# A minibinder against a hemerythrin-like helical surface

A tryptophan stood out on the target, an Acidobacteriota hemerythrin-like domain-containing protein, where it shared a helix face with a phenylalanine and a methionine. An 87-residue minibinder lay across this face. All structures and binding effects described here came from computation rather than measurement.

Target sequence: MELTWNSRYNTGIQIIDEQHQELFATVDKLRGSVQAGGDRDAIEGLLATLVHHSERHFATEESFMARYGYPDLPQHMAEHASMLTSLHELLGKFRESHHALALMVPTFMEGWLKHHISDGDFGFVTFLKSRDLA

Starting binder: MTLREFEREIRQDYRDLPDFIRNFRRFWAKRVGDSPEARARIEAYIATLRREFPPYIERKIRRFLEDNPGLGPRGRRRLRRLARLSR

Predicted complex (target, then binder):
């Protein structure tokens, strides 16, 4: 199985990097289950796990950014809230009857994670380096 | 699950794809802008999704047939027609 995560997404903050890897692993499991013609309950469980892990991860990022006084924290929080709203809507639609959304979520989430890390999280890493904290 | 219920589910899958693609484009255009590079990345993800959709439908139909070995020729013909709607 080909991994979606790779080391260029490492921030250097161990817990953040571990949580990123966990999110990519959940995306990979979801993709694999869907490609196997997957059990609806298993797919729903993976979608719910993705939402839960995202909530926990975003809270962790926000806590670090608040701790170090990151000036762009409000914008980062707004992007997190927007993504959580989208994930909750997708999970809700899947539960109603829109089961093909499970095929679509891995591509959507992978793209968002890569963009968010490159554009958002690395901004925080750059800030820490400018303060000699990373 | 009956054949009629399964067919309804597959037709919903076909209806959902264009709606998701439209929402996917809108979501990303707001975040990455509309430069040629940004647009190319968005369309590459959509192309992957479009390429994966017919096999996804075929796998669901195959699984239904495996779970329903007694399905007669008329039922099997209806499922073959559903699979071709992915063109």
């Amino acid at each position: 199985m080909e991994l979606t995560w790779n080391s260029r997404y490492n921030t250097g903050i161990q817990i953040i990097d571990e949580q990123h890897q966990e999110l990519f692993a959940t995306v990979d499991k979801l993709r694999g289950s869907v490609q196997a013609g997957g059990d609806r309950d298993a797919i729903e469980g993976l979608l719910a796990t993705l939402v839960h892990h995202s909530e926990r991860h975003f809270a962790t990022e926000e806590s670090f950014m608040a701790r170090y006084g990151y000036p762009d924290l409000p914008q980062h929080m707004a992007e997190h809230a927007s993504m959580l709203t989208s994930l909750h809507e997708l999970l809700g639609k899947f539960r109603e009857s829109h089961h093909a959304l499970a095929l679509m979520v891995p591509t959507f989430m992978e793209g968002w994670l890569k963009h968010h890390i490159s554009d958002g999280d690395f901004g925080f890493v750059t800030f820490l380096k400018s303060r000699d904290l990373a | 699950m009956t054949l009629r219920e399964f067919e309804r589910e597959i037709r919903q899958d076909y209806r959902d794809l264009p709606d998701f693609i439209r929402n996917f484009r809108r979501f990303w255009a707001k975040r990455v802008g509309d430069s040629p590079e940004a647009r190319a990345r968005i369309e590459a993800y959509i192309a992957t999704l479009r390429r994966e959709f017919p096999p996804y439908i075929e796998r669901k139909i195959r699984r239904f047939l495996e779970d329903n070995p007694g399905l007669g020729p008329r039922g099997r013909r209806r499922l073959r027609r559903l699979a071709r709607l992915s063109r």

The binder's first helix ran from target H98 past M104 and F108 to that tryptophan, W112. Its second helix covered target T107, L103 and the stretch from V34 to G37. Each step edited the incumbent, the best binder so far, and edits were carried forward only when they produced a new incumbent.

## Around the target's H98 to T107 stretch

Step 1 combined M1E and Y56V. Binder M1 had only grazed target R40, while Y56 had rested against target V34, A100 and L103. Modelled against the target, the variant lost affinity. E1 made no lasting contact, and V56 kept V34 and L103 but lost A100. Valine may have been too short, although neither edit was tested alone.

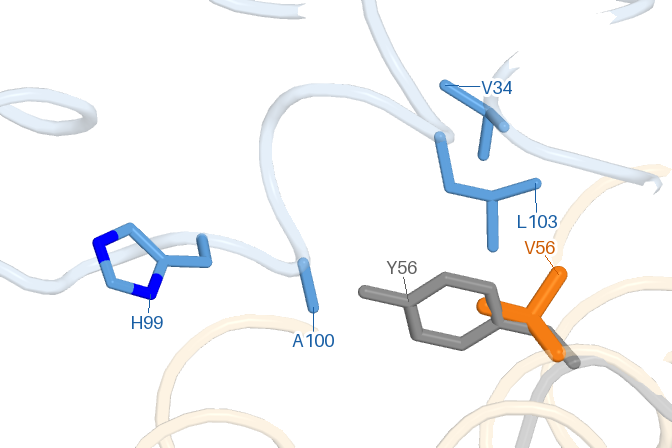
Binder edit Y56V, with the old side chain in gray, the new one in orange, and target V34, H99, A100 and L103 in blue. In every panel, a dashed line is a polar contact in that particular model; only those that persist from model to model count as bonds in the text.

Step 2 paired E9D with L49I. Binder E9 had formed a salt bridge with target R40 and a hydrogen bond to H99, and L49 had touched target L103 and M104. Predicted binding improved, making this the incumbent. D9 kept both polar interactions, while I49 retained only M104. These contacts did not explain the gain, and neither edit could be credited separately.

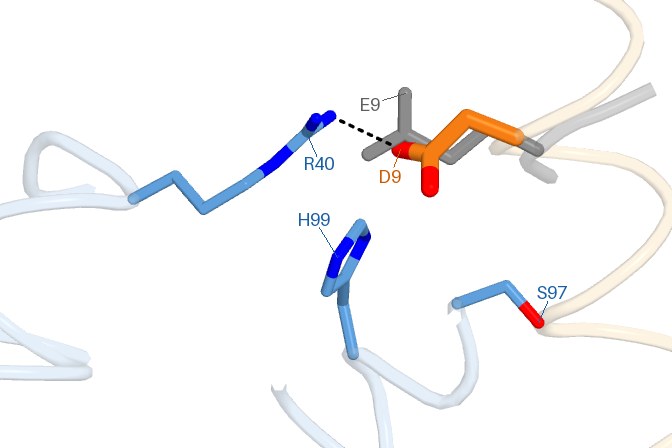
Binder edit E9D beside target R40, S97 and H99.

Step 3 introduced D16E and Y45N. Binder D16 had leaned on target H98 and hydrogen-bonded to it, and Y45 had lain against target T107. The variant showed far poorer predicted binding. Both new residues kept those contacts, leaving the large loss unexplained.

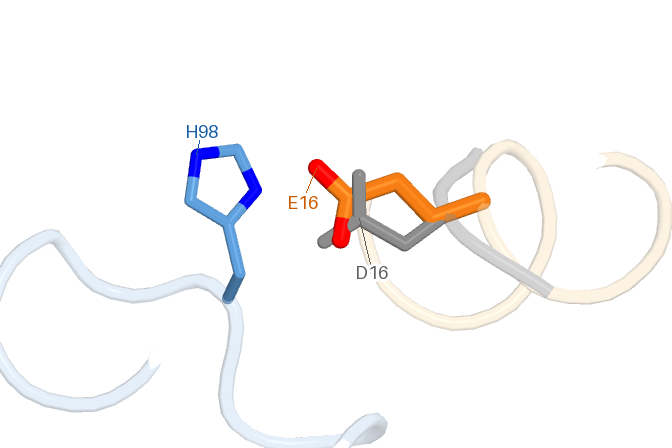
Binder edit D16E beside target H98.

Step 4 made F20T and R59M. Binder F20 had nestled among target H98, A100, L101 and M104, while R59 had lain along target Q35 to G37, hydrogen-bonding to the Q35 backbone. In the model, the pair appeared to impair binding. T20 reached only L101 and M104, and M59 let go of Q35. Reduced nonpolar coverage at position 20 was one plausible cost.

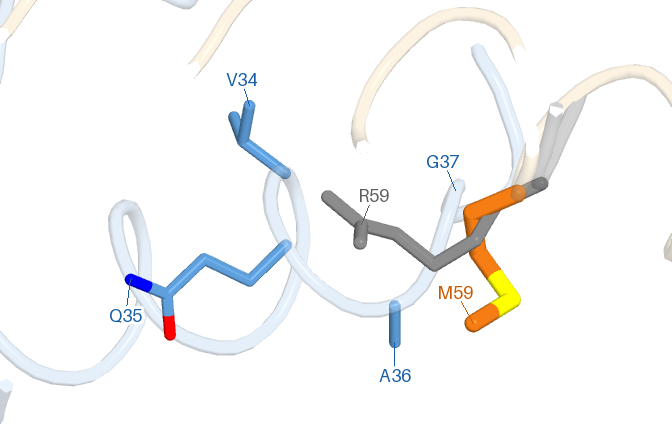
Binder edit R59M near target V34, Q35, A36 and G37.

Step 5 joined F20S to Y56F. Binder F20 had occupied the same patch, and Y56 had touched target V34, A100 and L103 while hydrogen-bonding to the H99 backbone. The edits were predicted to disfavor complex formation. S20 touched only M104, and F56 preserved the packing but had no hydroxyl for the hydrogen bond. Either loss could have mattered.

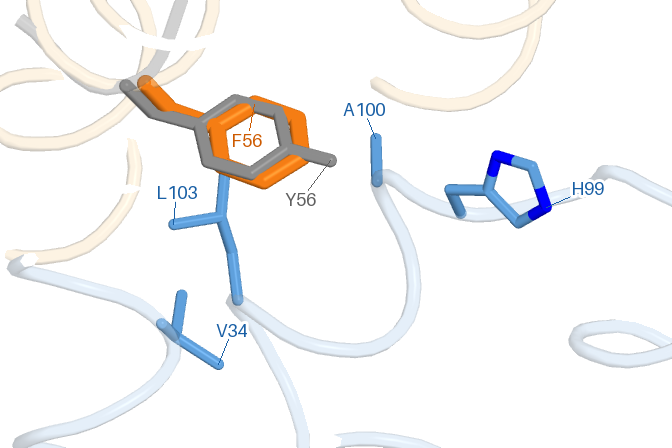
Binder edit Y56F among target V34, H99, A100 and L103.

## The target helix from L103 to W112

Step 6 was W28F, at a binder tryptophan that had covered target G111 and W112. Computed affinity was about the same, so the incumbent stayed. F28 held both partners and added target F108, suggesting that a smaller aromatic ring could do the same job.

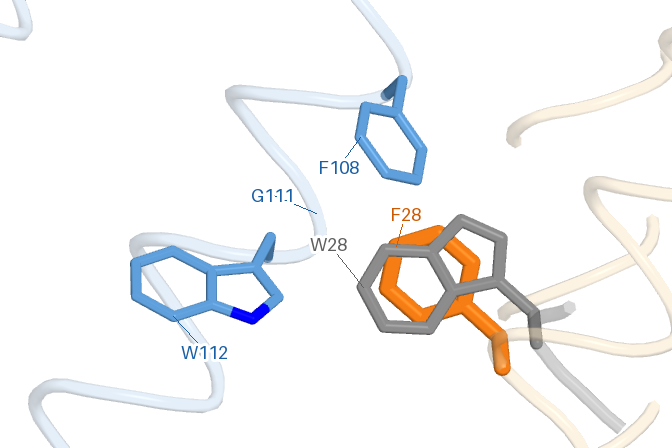
Binder edit W28F against target F108, G111 and W112.

Step 7 was I49Y, where the binder's isoleucine had touched target M104. Predicted binding suffered. Y49 reached target L103 as well, but binder F24 lost target T107 and binder R63 lost target D39. The bulky ring may have shifted how the helices sat, so a new local contact was no guarantee of a better interface.

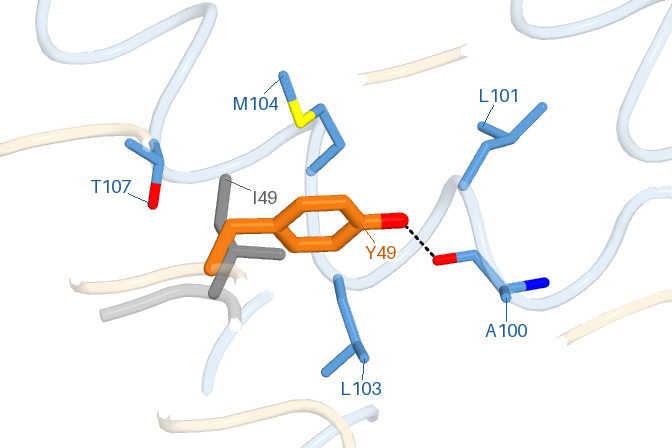
Binder edit I49Y near target L103, M104 and T107.

Step 8 was Y45D, replacing the binder tyrosine that had rested on target T107. The variant showed better predicted binding and became the incumbent. D45 still touched T107, so the contacts offered no explanation. Charge may have contributed, but the earlier, neutral asparagine gave no clean comparison because it had arrived with D16E.

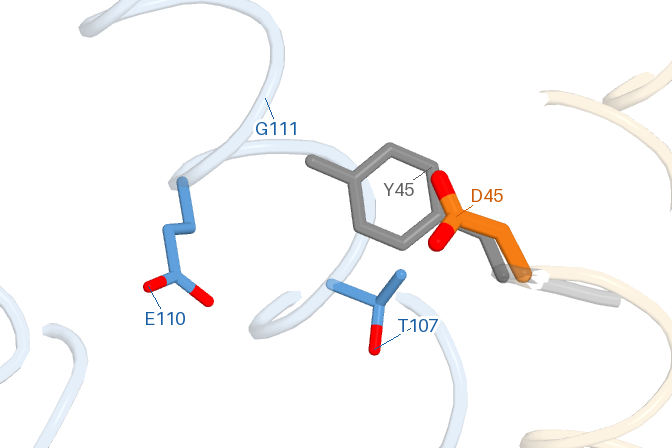
Binder edit Y45D near target T107, E110 and G111.

## Along the binder's second helix

Step 9 was Y56I. The binder's tyrosine had bridged target V34, A100 and L103 and bonded to the H99 backbone. The edit appeared to impair modelled binding severely. No reliable bound arrangement emerged, so new contacts could not be read. As with valine, a short, branched side chain probably could not replace the ring and its hydroxyl.

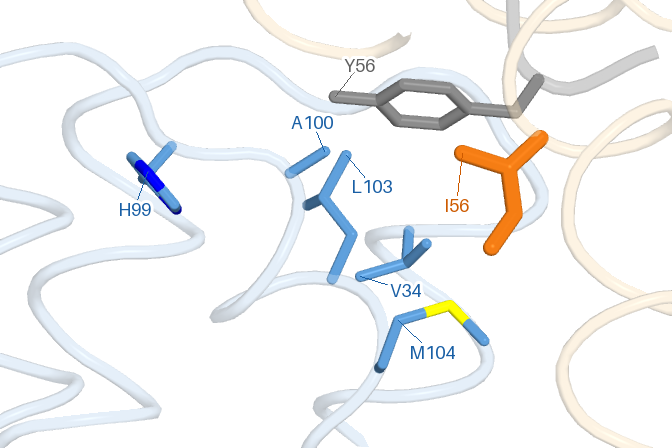
Binder edit Y56I with target V34, H99, A100, L103 and M104.

Step 10 was R59A. The binder's arginine had touched target Q35 and A36 and hydrogen-bonded to the Q35 backbone. The edit was predicted to favor complex formation and was carried forward. A59 touched just A36, while binder W28 picked up target F108. The hydrogen bond may not have repaid the cost of immobilizing and desolvating a long, charged side chain.

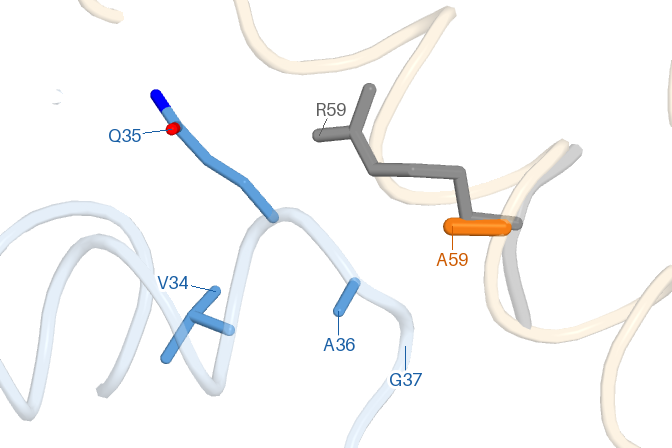
Binder edit R59A beside target V34, Q35, A36 and G37.

Step 11 was R41K, at a binder position with no persistent target partner. Modelling gave essentially no change in affinity, and the incumbent stood. K41 also stayed clear of the target, although the salt bridge from binder D9 to target R40, which had lapsed, reappeared. Keeping the same charge away from the interface probably disturbed little.

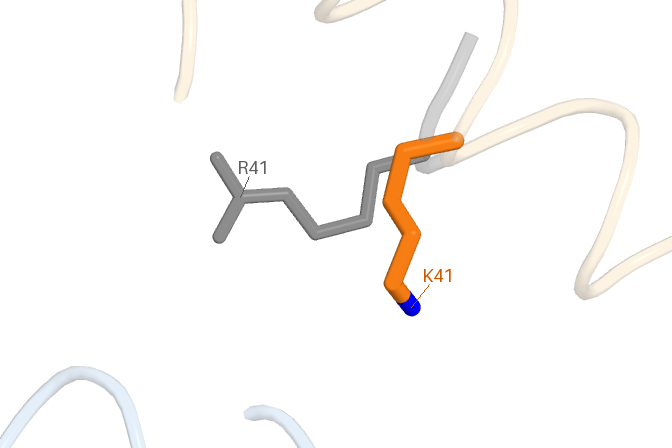
Binder edit R41K, with no target residue near enough to be drawn.

## The nonpolar center and the H115 edge

Step 12 was F24Y, on a binder ring that had spanned target M104, T107 and F108. Predicted binding was largely unaffected, and the edit was not kept. Y24 held the same partners while contacts elsewhere shifted, suggesting room for a hydroxyl but no particular use for it.

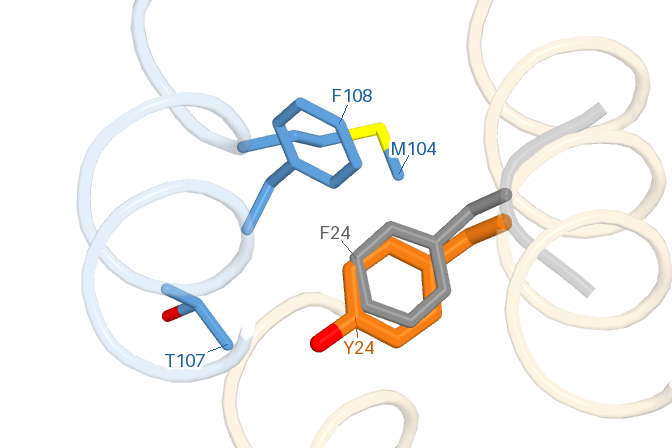
Binder edit F24Y against target M104, T107 and F108.

Step 13 combined Q12E, I49A and F53I. Binder Q12 had brushed target S97 and H98, I49 had touched target M104 and T107, and F53 had rested on target L103. The variant showed much poorer computed binding. E12 had no stable partner, A49 kept only M104, and I53 stayed on L103. Binder D9 also lost its hydrogen bond to target H99, and binder F20 slipped off target H98 and A100. Shrinking neighboring nonpolar side chains may have loosened the center, though no single edit could be blamed.

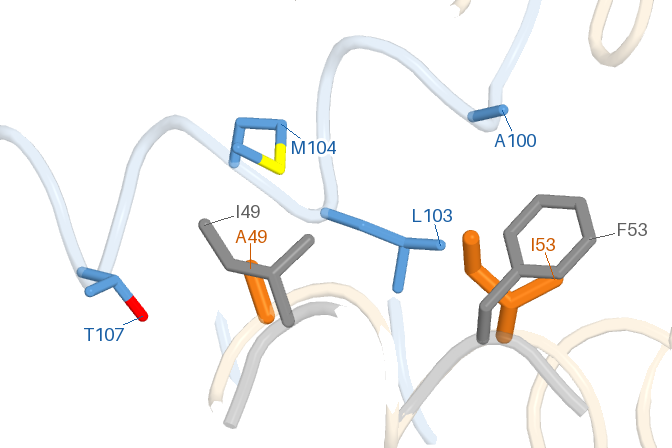
Binder edits I49A and F53I near target A100, L103, M104 and T107.

Step 14 made R31Y, D45Y and A59R. Binder R31 had skimmed target H115, D45 had touched target T107, and A59 had touched target A36. Together the edits appeared to weaken modelled binding. Y31 met target E79, W112 and H115 and hydrogen-bonded to W112, Y45 added target G111, and R59 regained the Q35 backbone. Reversing two earlier gains probably outweighed any benefit, and the effect of Y31 itself remained unknown.

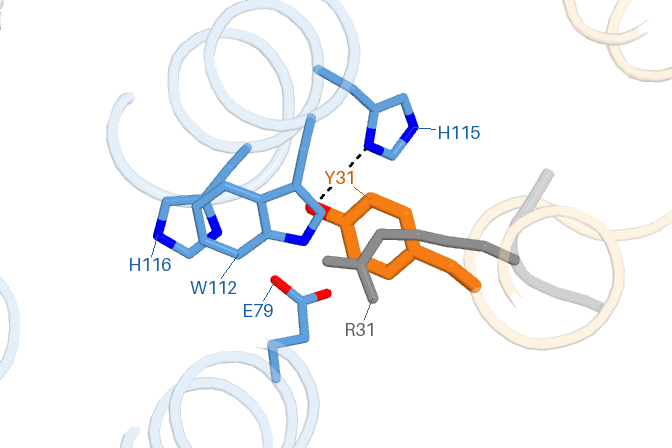
Binder edit R31Y among target E79, W112, H115 and H116.

Step 15 was F24L, again at the binder ring over target M104, T107 and F108. It was predicted to leave complex formation about the same, and the incumbent remained. L24 kept only F108, but among other shifts binder L17 moved onto M104, perhaps compensating.

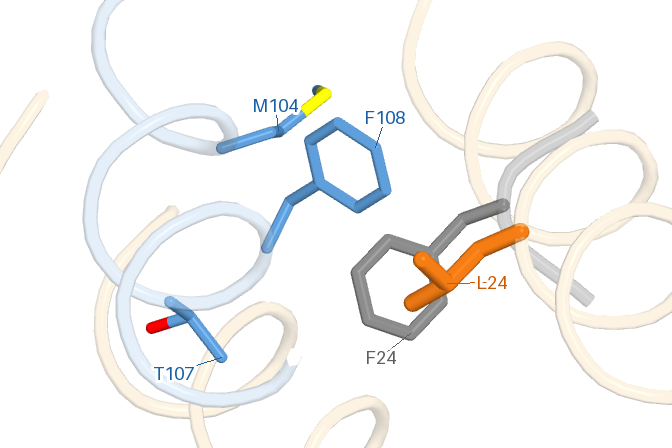
Binder edit F24L against target M104, T107 and F108.

Step 16 brought together F20I, F27Y and V32I. Binder F20 had contacted target H98, A100, L101 and M104, F27 had lain on target F108 and W112, and V32 had scarcely reached target H115. The variant gained predicted affinity and became the incumbent. I20 gave up only H98, Y27 kept its packing and added a hydrogen bond to W112, and I32 settled against H115. Binder R31 also formed a salt bridge with target E79, and binder E52 met target L103. Unlike threonine and serine, isoleucine preserved the A100 contact, which may have helped, but the gain belonged to the edits jointly.

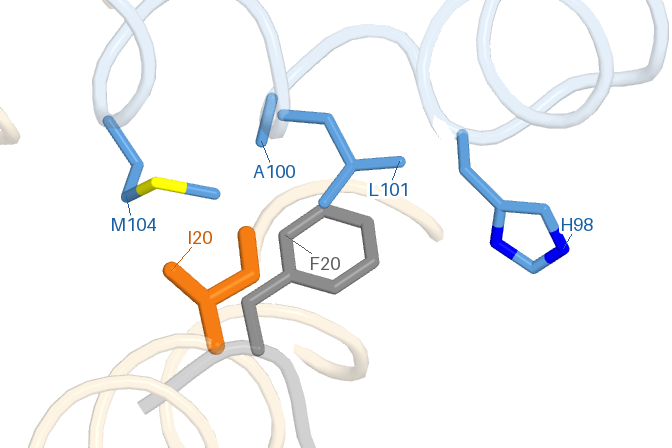
Binder edit F20I among target H98, A100, L101 and M104.

## The whole interface

That incumbent was the best design overall. It carried E9D, F20I, F27Y, V32I, Y45D, L49I and R59A, and was predicted to bind far better than the starting binder, with a confidently modelled interface.

Final binder: MTLREFERDIRQDYRDLPDIIRNFRRYWAKRIGDSPEARARIEADIATIRREFPPYIEAKIRRFLEDNPGLGPRGRRRLRRLARLSR

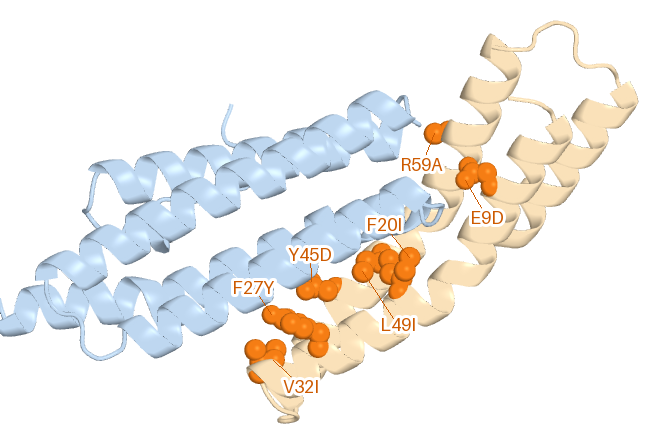
The final complex, with the target in pale blue, the binder in pale orange, and side chains that differ from the start as orange spheres.

The predictions favored a nonpolar binder face over target A100 to W112. Tyrosine suited binder position 56, as every variant replacing it fared worse. The best design had isoleucines at 20 and 49 around target M104, phenylalanine at 53 on L103, tyrosine at 27 on W112 and isoleucine at 32 on H115, although most of this evidence came from combined edits. Position 24 tolerated tyrosine or leucine, and 28 tolerated phenylalanine.

At the rim, the predictions favored aspartate at binder position 45 and alanine at 59, while binder D9, D13, D16 and R31 supplied polar links to target R40 and H99, the A100 backbone, H98 and E79, respectively. They argued against short, branched residues at 56 and tyrosine at 49 and, less directly, against small polar residues at 20 or shrinking 49 and 53 together.